The starting design, a 75-residue minibinder, lay with its first strand paired against a strand of the target, an OB-fold nucleic acid binding protein (tRNA/helicase-type) from Desulfatibacillum, or possibly one domain of it.

Target sequence: MEPEVWEKGCMESDRIRWCEDGRYVKACGRVIIIHTPPTKSGKRVMFITLEDARGLFDVTVFENVSKRCAKIVLSQTVLVVEGVVNRFGLRGVSILARNIRASRRAND

Starting design: QRVLVIQFNSTEDYERFRRIFVGLRRFIKRNRRGLSPETTRMRAENFVAEMAPEMSPELVRALERIMEIFLRRFQ

Modelled complex:
């Protein structure tokens, strides 16, 4: 089974994993799971794990982006995410989403 | 295919999920060499059962879907 090519210009997950903190990236992947940790801050955070041809990558979506993108995130199989790489702890890597949209090729 | 959405109400449950998710990913990736898909699945199921014996049905369902993705992806 060959890897799918969903969007041009996306960085693959095995490269995102090694990007420096703060780098702006564009990634495309199939949604596996969305989960929200417990919080009392009044701001909802979504964590999304996506899959591309090279593996898995994680996206963090704060409330202001979630408000704009919630329907897309919950209804579409393949997403294009633009945002900033955030490194945390010793090995944690996530994309802090600035924008999320549906992949055009997923609609084929 | 529907997206699995899980809200965690307990930090303890969330941390348990995260440990199992990371561990399962590593486990299947390491065991893909030379094992049949059926054997790899059995070992992954045992791994999950040992790590989280009292998981909610929603969490179990999410982990099962994740396991299927990993088994397909790494084999």
């Amino acid at each position: 089974m060959e890897p799918e090519v969903w969007e041009k210009g996306c960085m693959e997950s095995d490269r995102i994993r090694w990007c420096e903190d703060g780098r702006y990236v564009k990634a495309c992947g199939r949604v596996i799971i969305i989960h929200t940790p417990p919080t009392k801050s009044g701001k909802r955070v979504m964590f999304i794990t996506l899959e591309d041809a090279r593996g898995l990558f994680d996206v963090t979506v704060f409330e202001n982006v979630s408000k704009r993108c919630a329907k897309i995130v919950l209804s579409q199989t393949v997403l294009v995410v633009e945002g900033v790489v955030n490194r945390f702890g010793l090995r944690g890597v996530s994309i802090l989403a600035r924008n999320i949209r549906a992949s055009r090729r997923a609609n084929d | 295919q529907r997206v699995l959405v899980i809200q965690f109400n307990s930090t303890e449950d969330y941390e348990r999920f995260r440990r199992i998710f990371v561990g399962l990913r590593r486990f299947i990736k390491r065991n893909r060499r030379g094992l049949s898909p059926e054997t790899t699945r059995m070992r992954a199921e045992n791994f999950v059962a040992e790590m989280a014996p009292e998981m909610s049905p929603e969490l179990v369902r999410a982990l099962e879907r994740i396991m299927e993705i990993f088994l397909r992806r790494f084999q």

Binder residues L4, I6 and F8 made backbone hydrogen bonds to target I34 and T36. The binder's first helix set Y14, F17 and F21 against target I33, H35, P37 and T49, while its third brought I66, I69, F70 and R73 onto target I32, I33, E51 and L56. All structures and effects on binding here were computed rather than measured, from predictions of the interface. Each mutation was made in the best design so far, called the parent.

The R25V design showed a predicted loss in affinity. In the first helix, R25 had rested against target L56; with valine, the binder could not be placed reliably. The shorter, branched side chain may have lacked the reach, or suited the helix poorly.

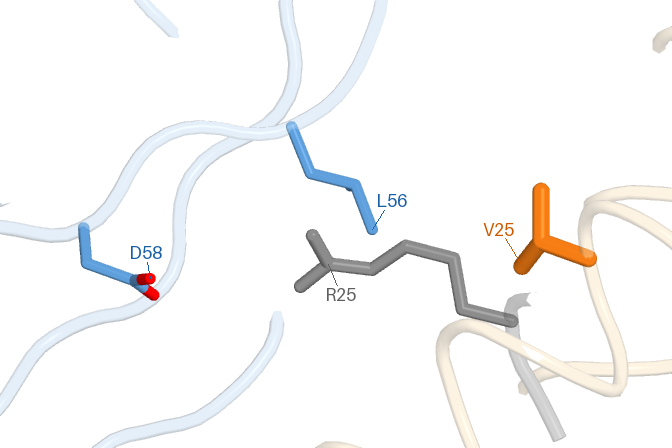
R25V beside target L56 and D58, with the old side chain gray, the new one orange and target residues blue. In every panel, a dashed line is a polar contact in that particular model; a bond that most other predictions lack is treated as absent in the text.

With T11N in the binder, predicted affinity held. Threonine only grazed target P38, and asparagine brushed P38 and K40 just as lightly, suggesting a peripheral position. The parent was retained.

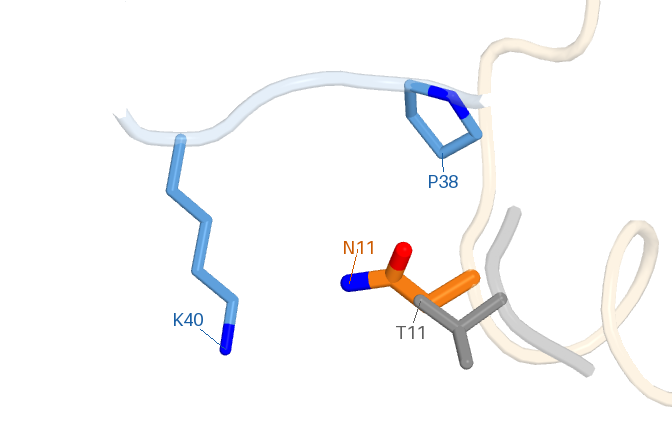
T11N beside target P38 and K40.

When R73K was introduced into the parent, modelled binding held steady. Both side chains lay against target E51. Lysine gave up a hydrogen bond to the backbone of target D52 and formed a salt bridge with E51, apparently an even trade, and was not adopted.

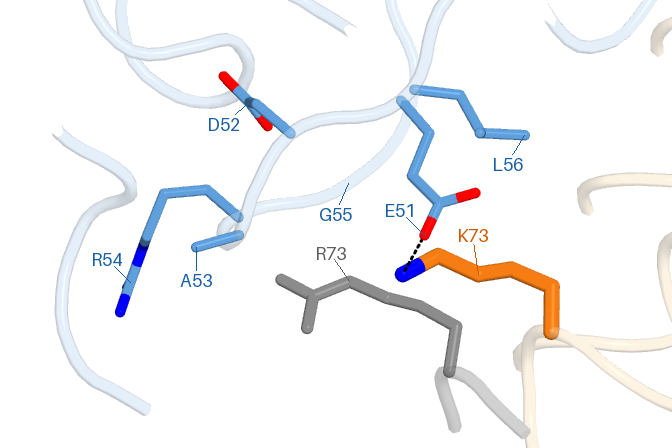
R73K with the target stretch from E51 to L56.

L4V brought a computed gain in affinity. Leucine had leaned on target I33 and shared a backbone hydrogen bond with I34; valine lost the first contact but paired with both I32 and I34. Binder F8, F70 and R73 also gained contacts with target P37, I33 and G55, respectively. Valine's preference for extended backbones may have improved the strand pairing. This design became the parent.

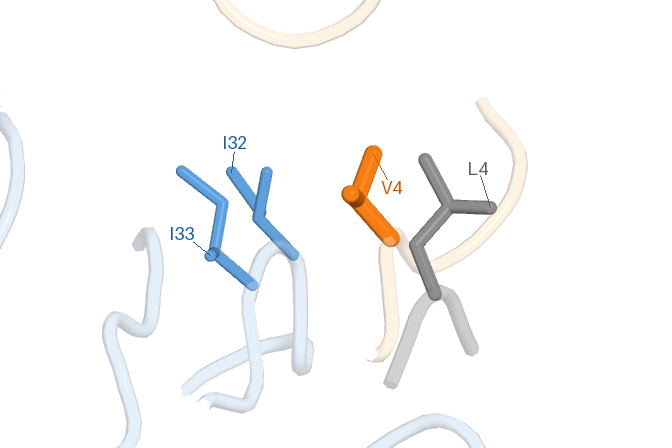
L4V beside target I32 and I33.

Putting V4A into the binder lowered its expected affinity. Where valine had paired with target I32 and I34, alanine left no dependable pose. Although those bonds belong to the backbone, they probably relied on a side chain that favors a strand, as alanine does not.

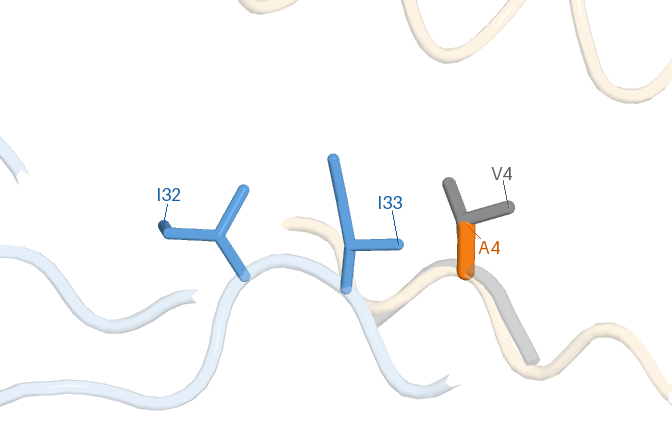
V4A beside target I32 and I33.

On introduction of V3I, predicted binding declined. In the loop before the strand, V3 had nestled against target V31 and I34. Isoleucine merely skimmed these and I32, and binder R73 lost touch with target G55. The extra carbon seemed to fit poorly.

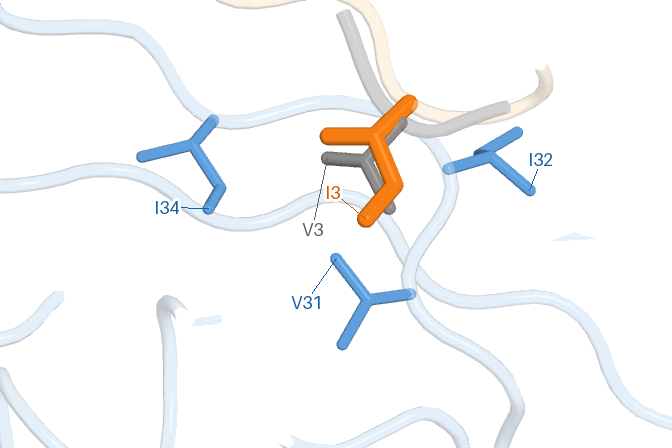
V3I near target V31, I32 and I34.

The I6R design registered a loss in modelled affinity. The backbone of I6 had bonded to target I34 and T36, whereas the arginine variant had no well-defined placement. A long, charged side chain may have unsettled the paired strand.

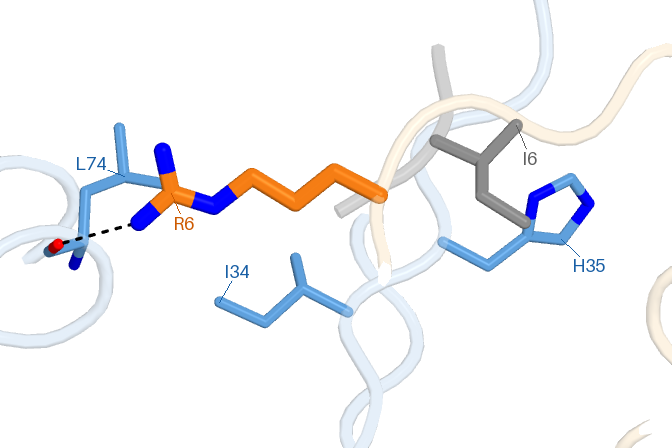
I6R near target I34, H35 and L74.

With I6K, predicted affinity fell. Lysine kept the backbone bonds to target I34 and T36 and reached L74, but the binder shifted. Its F8 lost the bond to target T36 and moved from P37 to H35, and its V3 left target I34. New contacts from binder Y14 to target I33 and T49 evidently did not compensate. Both basic replacements thus appeared to disturb the strand's seating.

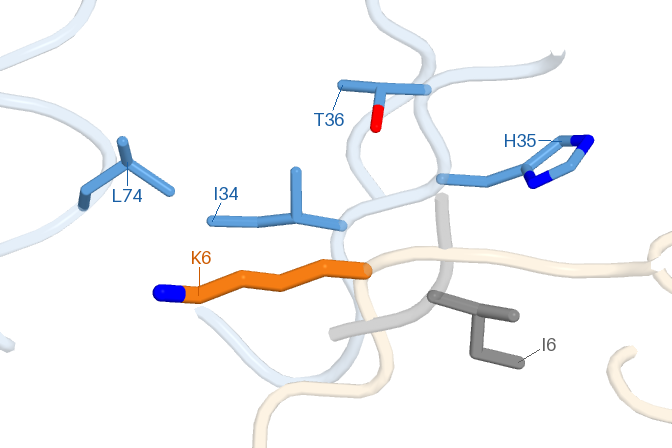
I6K near target I34, H35, T36 and L74.

When R73L entered the parent, computed binding stayed about level. In this parent, arginine touched target E51, G55 and L56, formed a salt bridge with E51 and hydrogen-bonded to the backbone of D52 and A53. Leucine simply rested on target I32 and E51, so the polar network seemed to offer little net benefit. The parent stayed as it was.

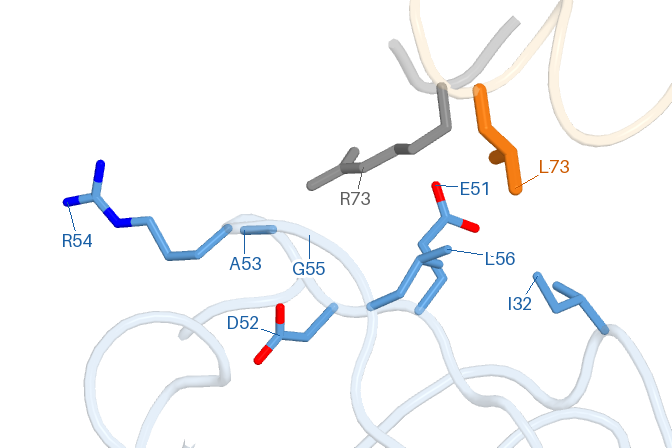
R73L with target I32 and E51 through L56.

I69E gave a predicted loss in affinity. From the third helix, I69 had covered target I32, and with glutamate no convincing complex emerged. Burying a carboxylate against a hydrocarbon side chain is costly, which may explain the result.

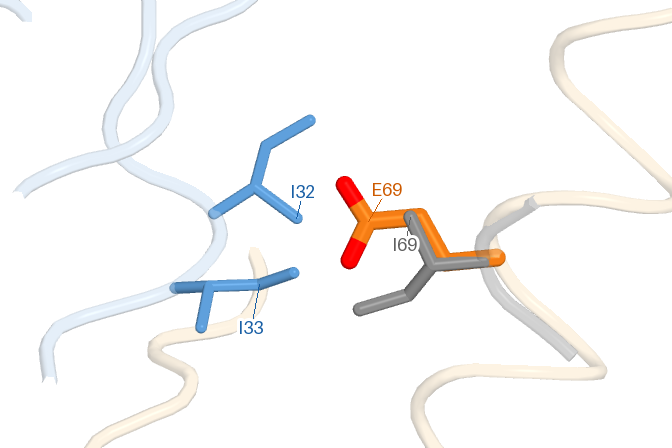
I69E, overlaid on the parent's pose, beside target I32 and I33.

With V4Y in place, expected affinity dropped. Valine's pairing with target I32 and I34 gave way to an uncertain pose. Tyrosine suits strands, so its bulk was the likelier problem; together with leucine and alanine, it suggested a narrow size preference here.

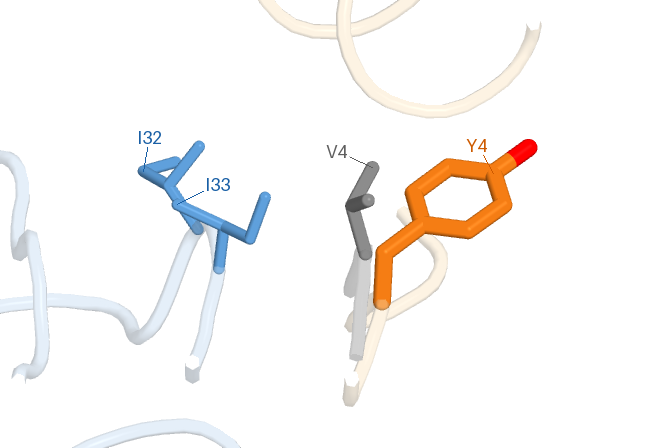
V4Y beside target I32 and I33.

When R73A was introduced, predicted binding improved greatly. Alanine shed arginine's salt bridge and hydrogen bonds and touched only target L56, while binder F8 lost its contact with target P37. The contacts alone did not explain the gain. Perhaps a small, helix-favoring residue let the third helix settle without having to immobilize a long side chain. The design carrying L4V+R73A became the parent.

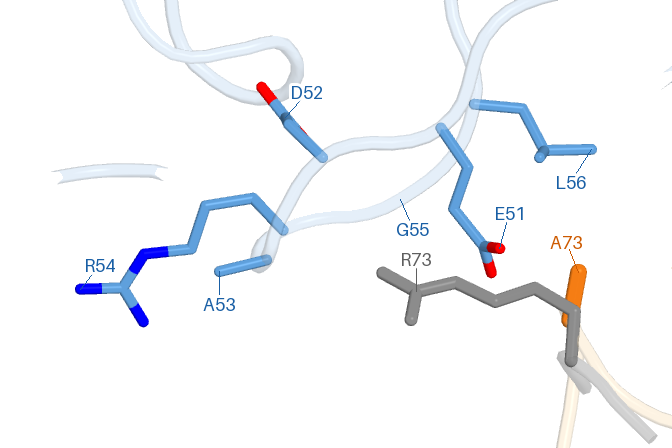
R73A with the target stretch from E51 to L56.

The A73Q design showed a large loss in computed affinity. Glutamine kept the contact with target L56 and added a hydrogen bond to E51. As with arginine and lysine, a polar link to that glutamate apparently failed to repay the cost of a longer side chain.

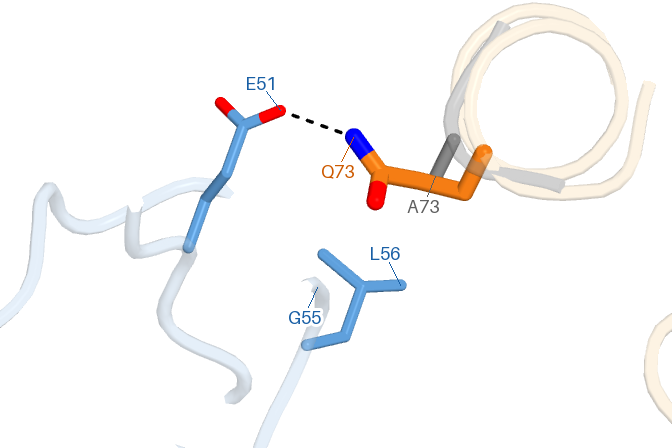
A73Q near target E51, G55 and L56.

Putting Y14H into the binder left predicted affinity about the same. Tyrosine had lain on target P37 and P38; histidine hydrogen-bonded to H35 and touched T36, P37 and F47. Binder R18 gained target F47, while binder F70 lost target I33. These changes seemed to cancel, and tyrosine was kept.

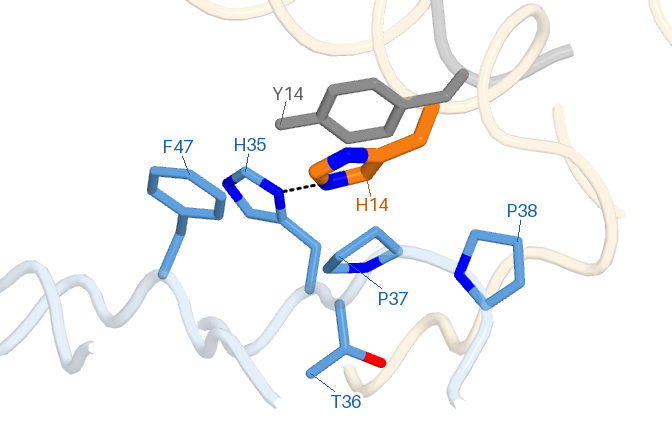
Y14H among target H35, T36, P37, P38 and F47.

When A73I was made in the parent, modelled binding weakened. Isoleucine reached target E51 as well as L56, but binder I69 came away from target I33. Even nonpolar bulk here may have hindered packing one helical turn away.

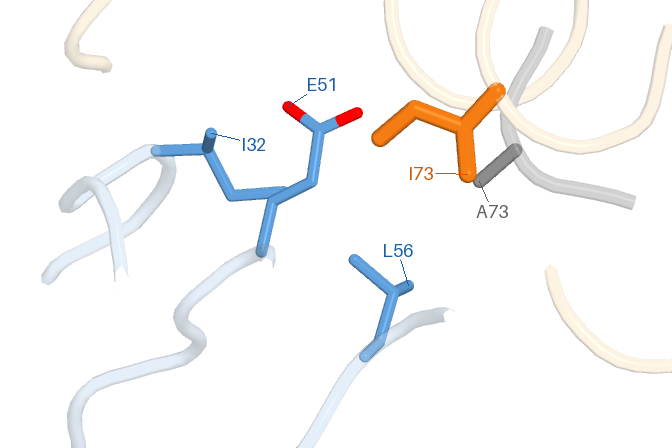
A73I near target I32, E51 and L56.

V3P produced a gain in predicted affinity. Valine had contacted target V31 and I34, whereas proline sat against V31 and I32. Its ring may have fitted this nonpolar patch while stiffening the loop leading into the strand. The mutation was carried forward.

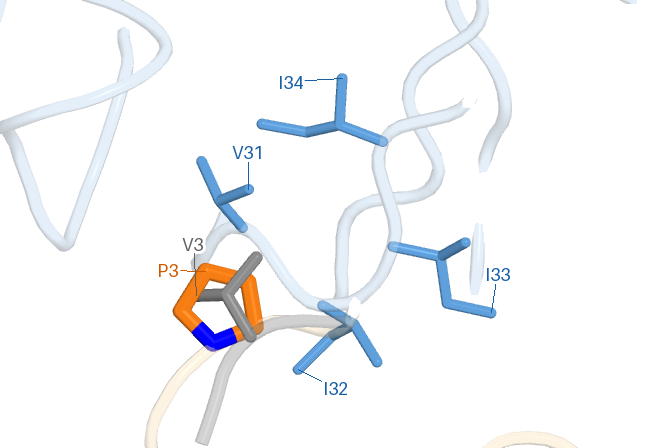
V3P beside target V31, I32, I33 and I34.

With Y14R in the binder, expected affinity fell sharply. In this parent the tyrosine met target H35, P37 and P38, and with arginine no trustworthy pose was found. A flexible, charged chain was probably a poor substitute for a flat ring against histidine and proline.

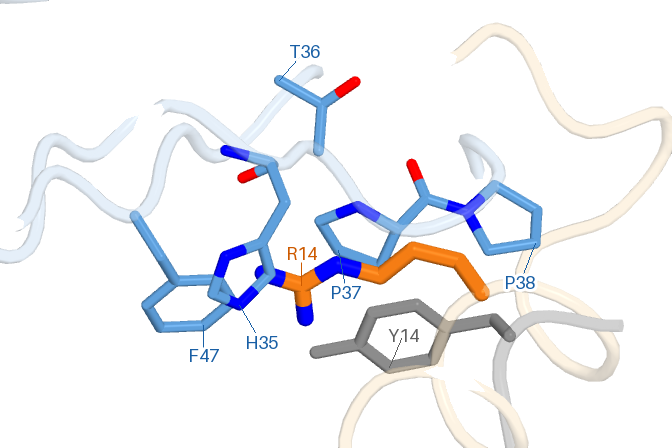
Y14R, overlaid on the parent's pose, among target H35 through P38 and F47.

When Y14H was introduced into the parent that now carried P3, computed binding again held steady. Histidine hydrogen-bonded to target H35 and touched T36, P37 and F47, leaving P38. Binder R18 gained target H35 and F47, but binder F21 and F74 lost target H35 and L56, respectively. Either ring seemed to serve, and the parent was retained.

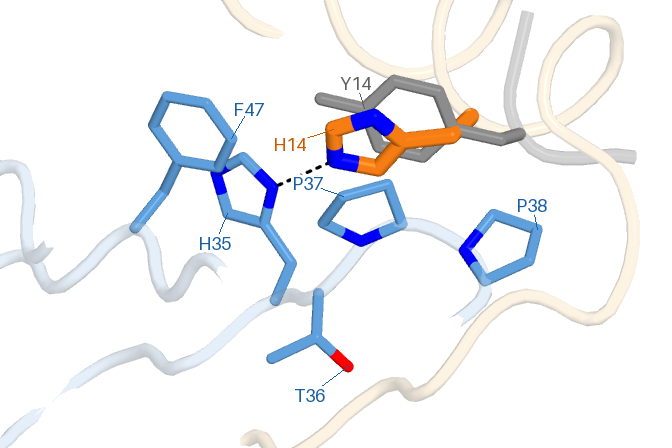
Y14H beside target H35 through P38 and F47.

The best design overall was V3P+L4V+R73A, with a confidently modelled interface and far better predicted binding than the start.

Final design: QRPVVIQFNSTEDYERFRRIFVGLRRFIKRNRRGLSPETTRMRAENFVAEMAPEMSPELVRALERIMEIFLRAFQ

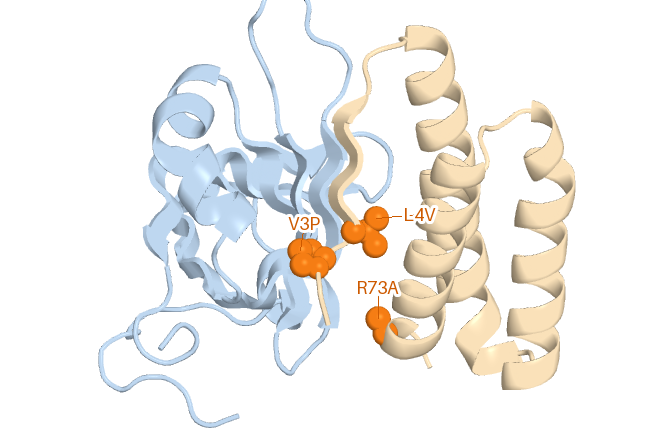
The whole final complex, with the target pale blue, the binder pale orange and the side chains of V3P+L4V+R73A as orange spheres.

Against this target, the predictions favored a binder strand whose positions 4, 6 and 8 paired with the backbone of target I32, I34 and T36. Valine served best at 4, isoleucine at 6 and proline just ahead at 3. In the first helix they favored an aromatic ring at 14, beside target H35 and P37, and arginine over valine at 25, which ended in a salt bridge with target D58. Binder F17, F21, I66, I69, F70 and F74 supplied nonpolar cover for target I32, I33, H35 and L56, though of these binder residues only I69 was varied. At binder position 73, alanine outdid every larger residue tried, including those that bonded to target E51. The changes to avoid, by these predictions, were positive charge at 6 or 14, negative charge at 69, isoleucine at 3, a side chain larger or smaller than valine at 4, and added bulk at 73.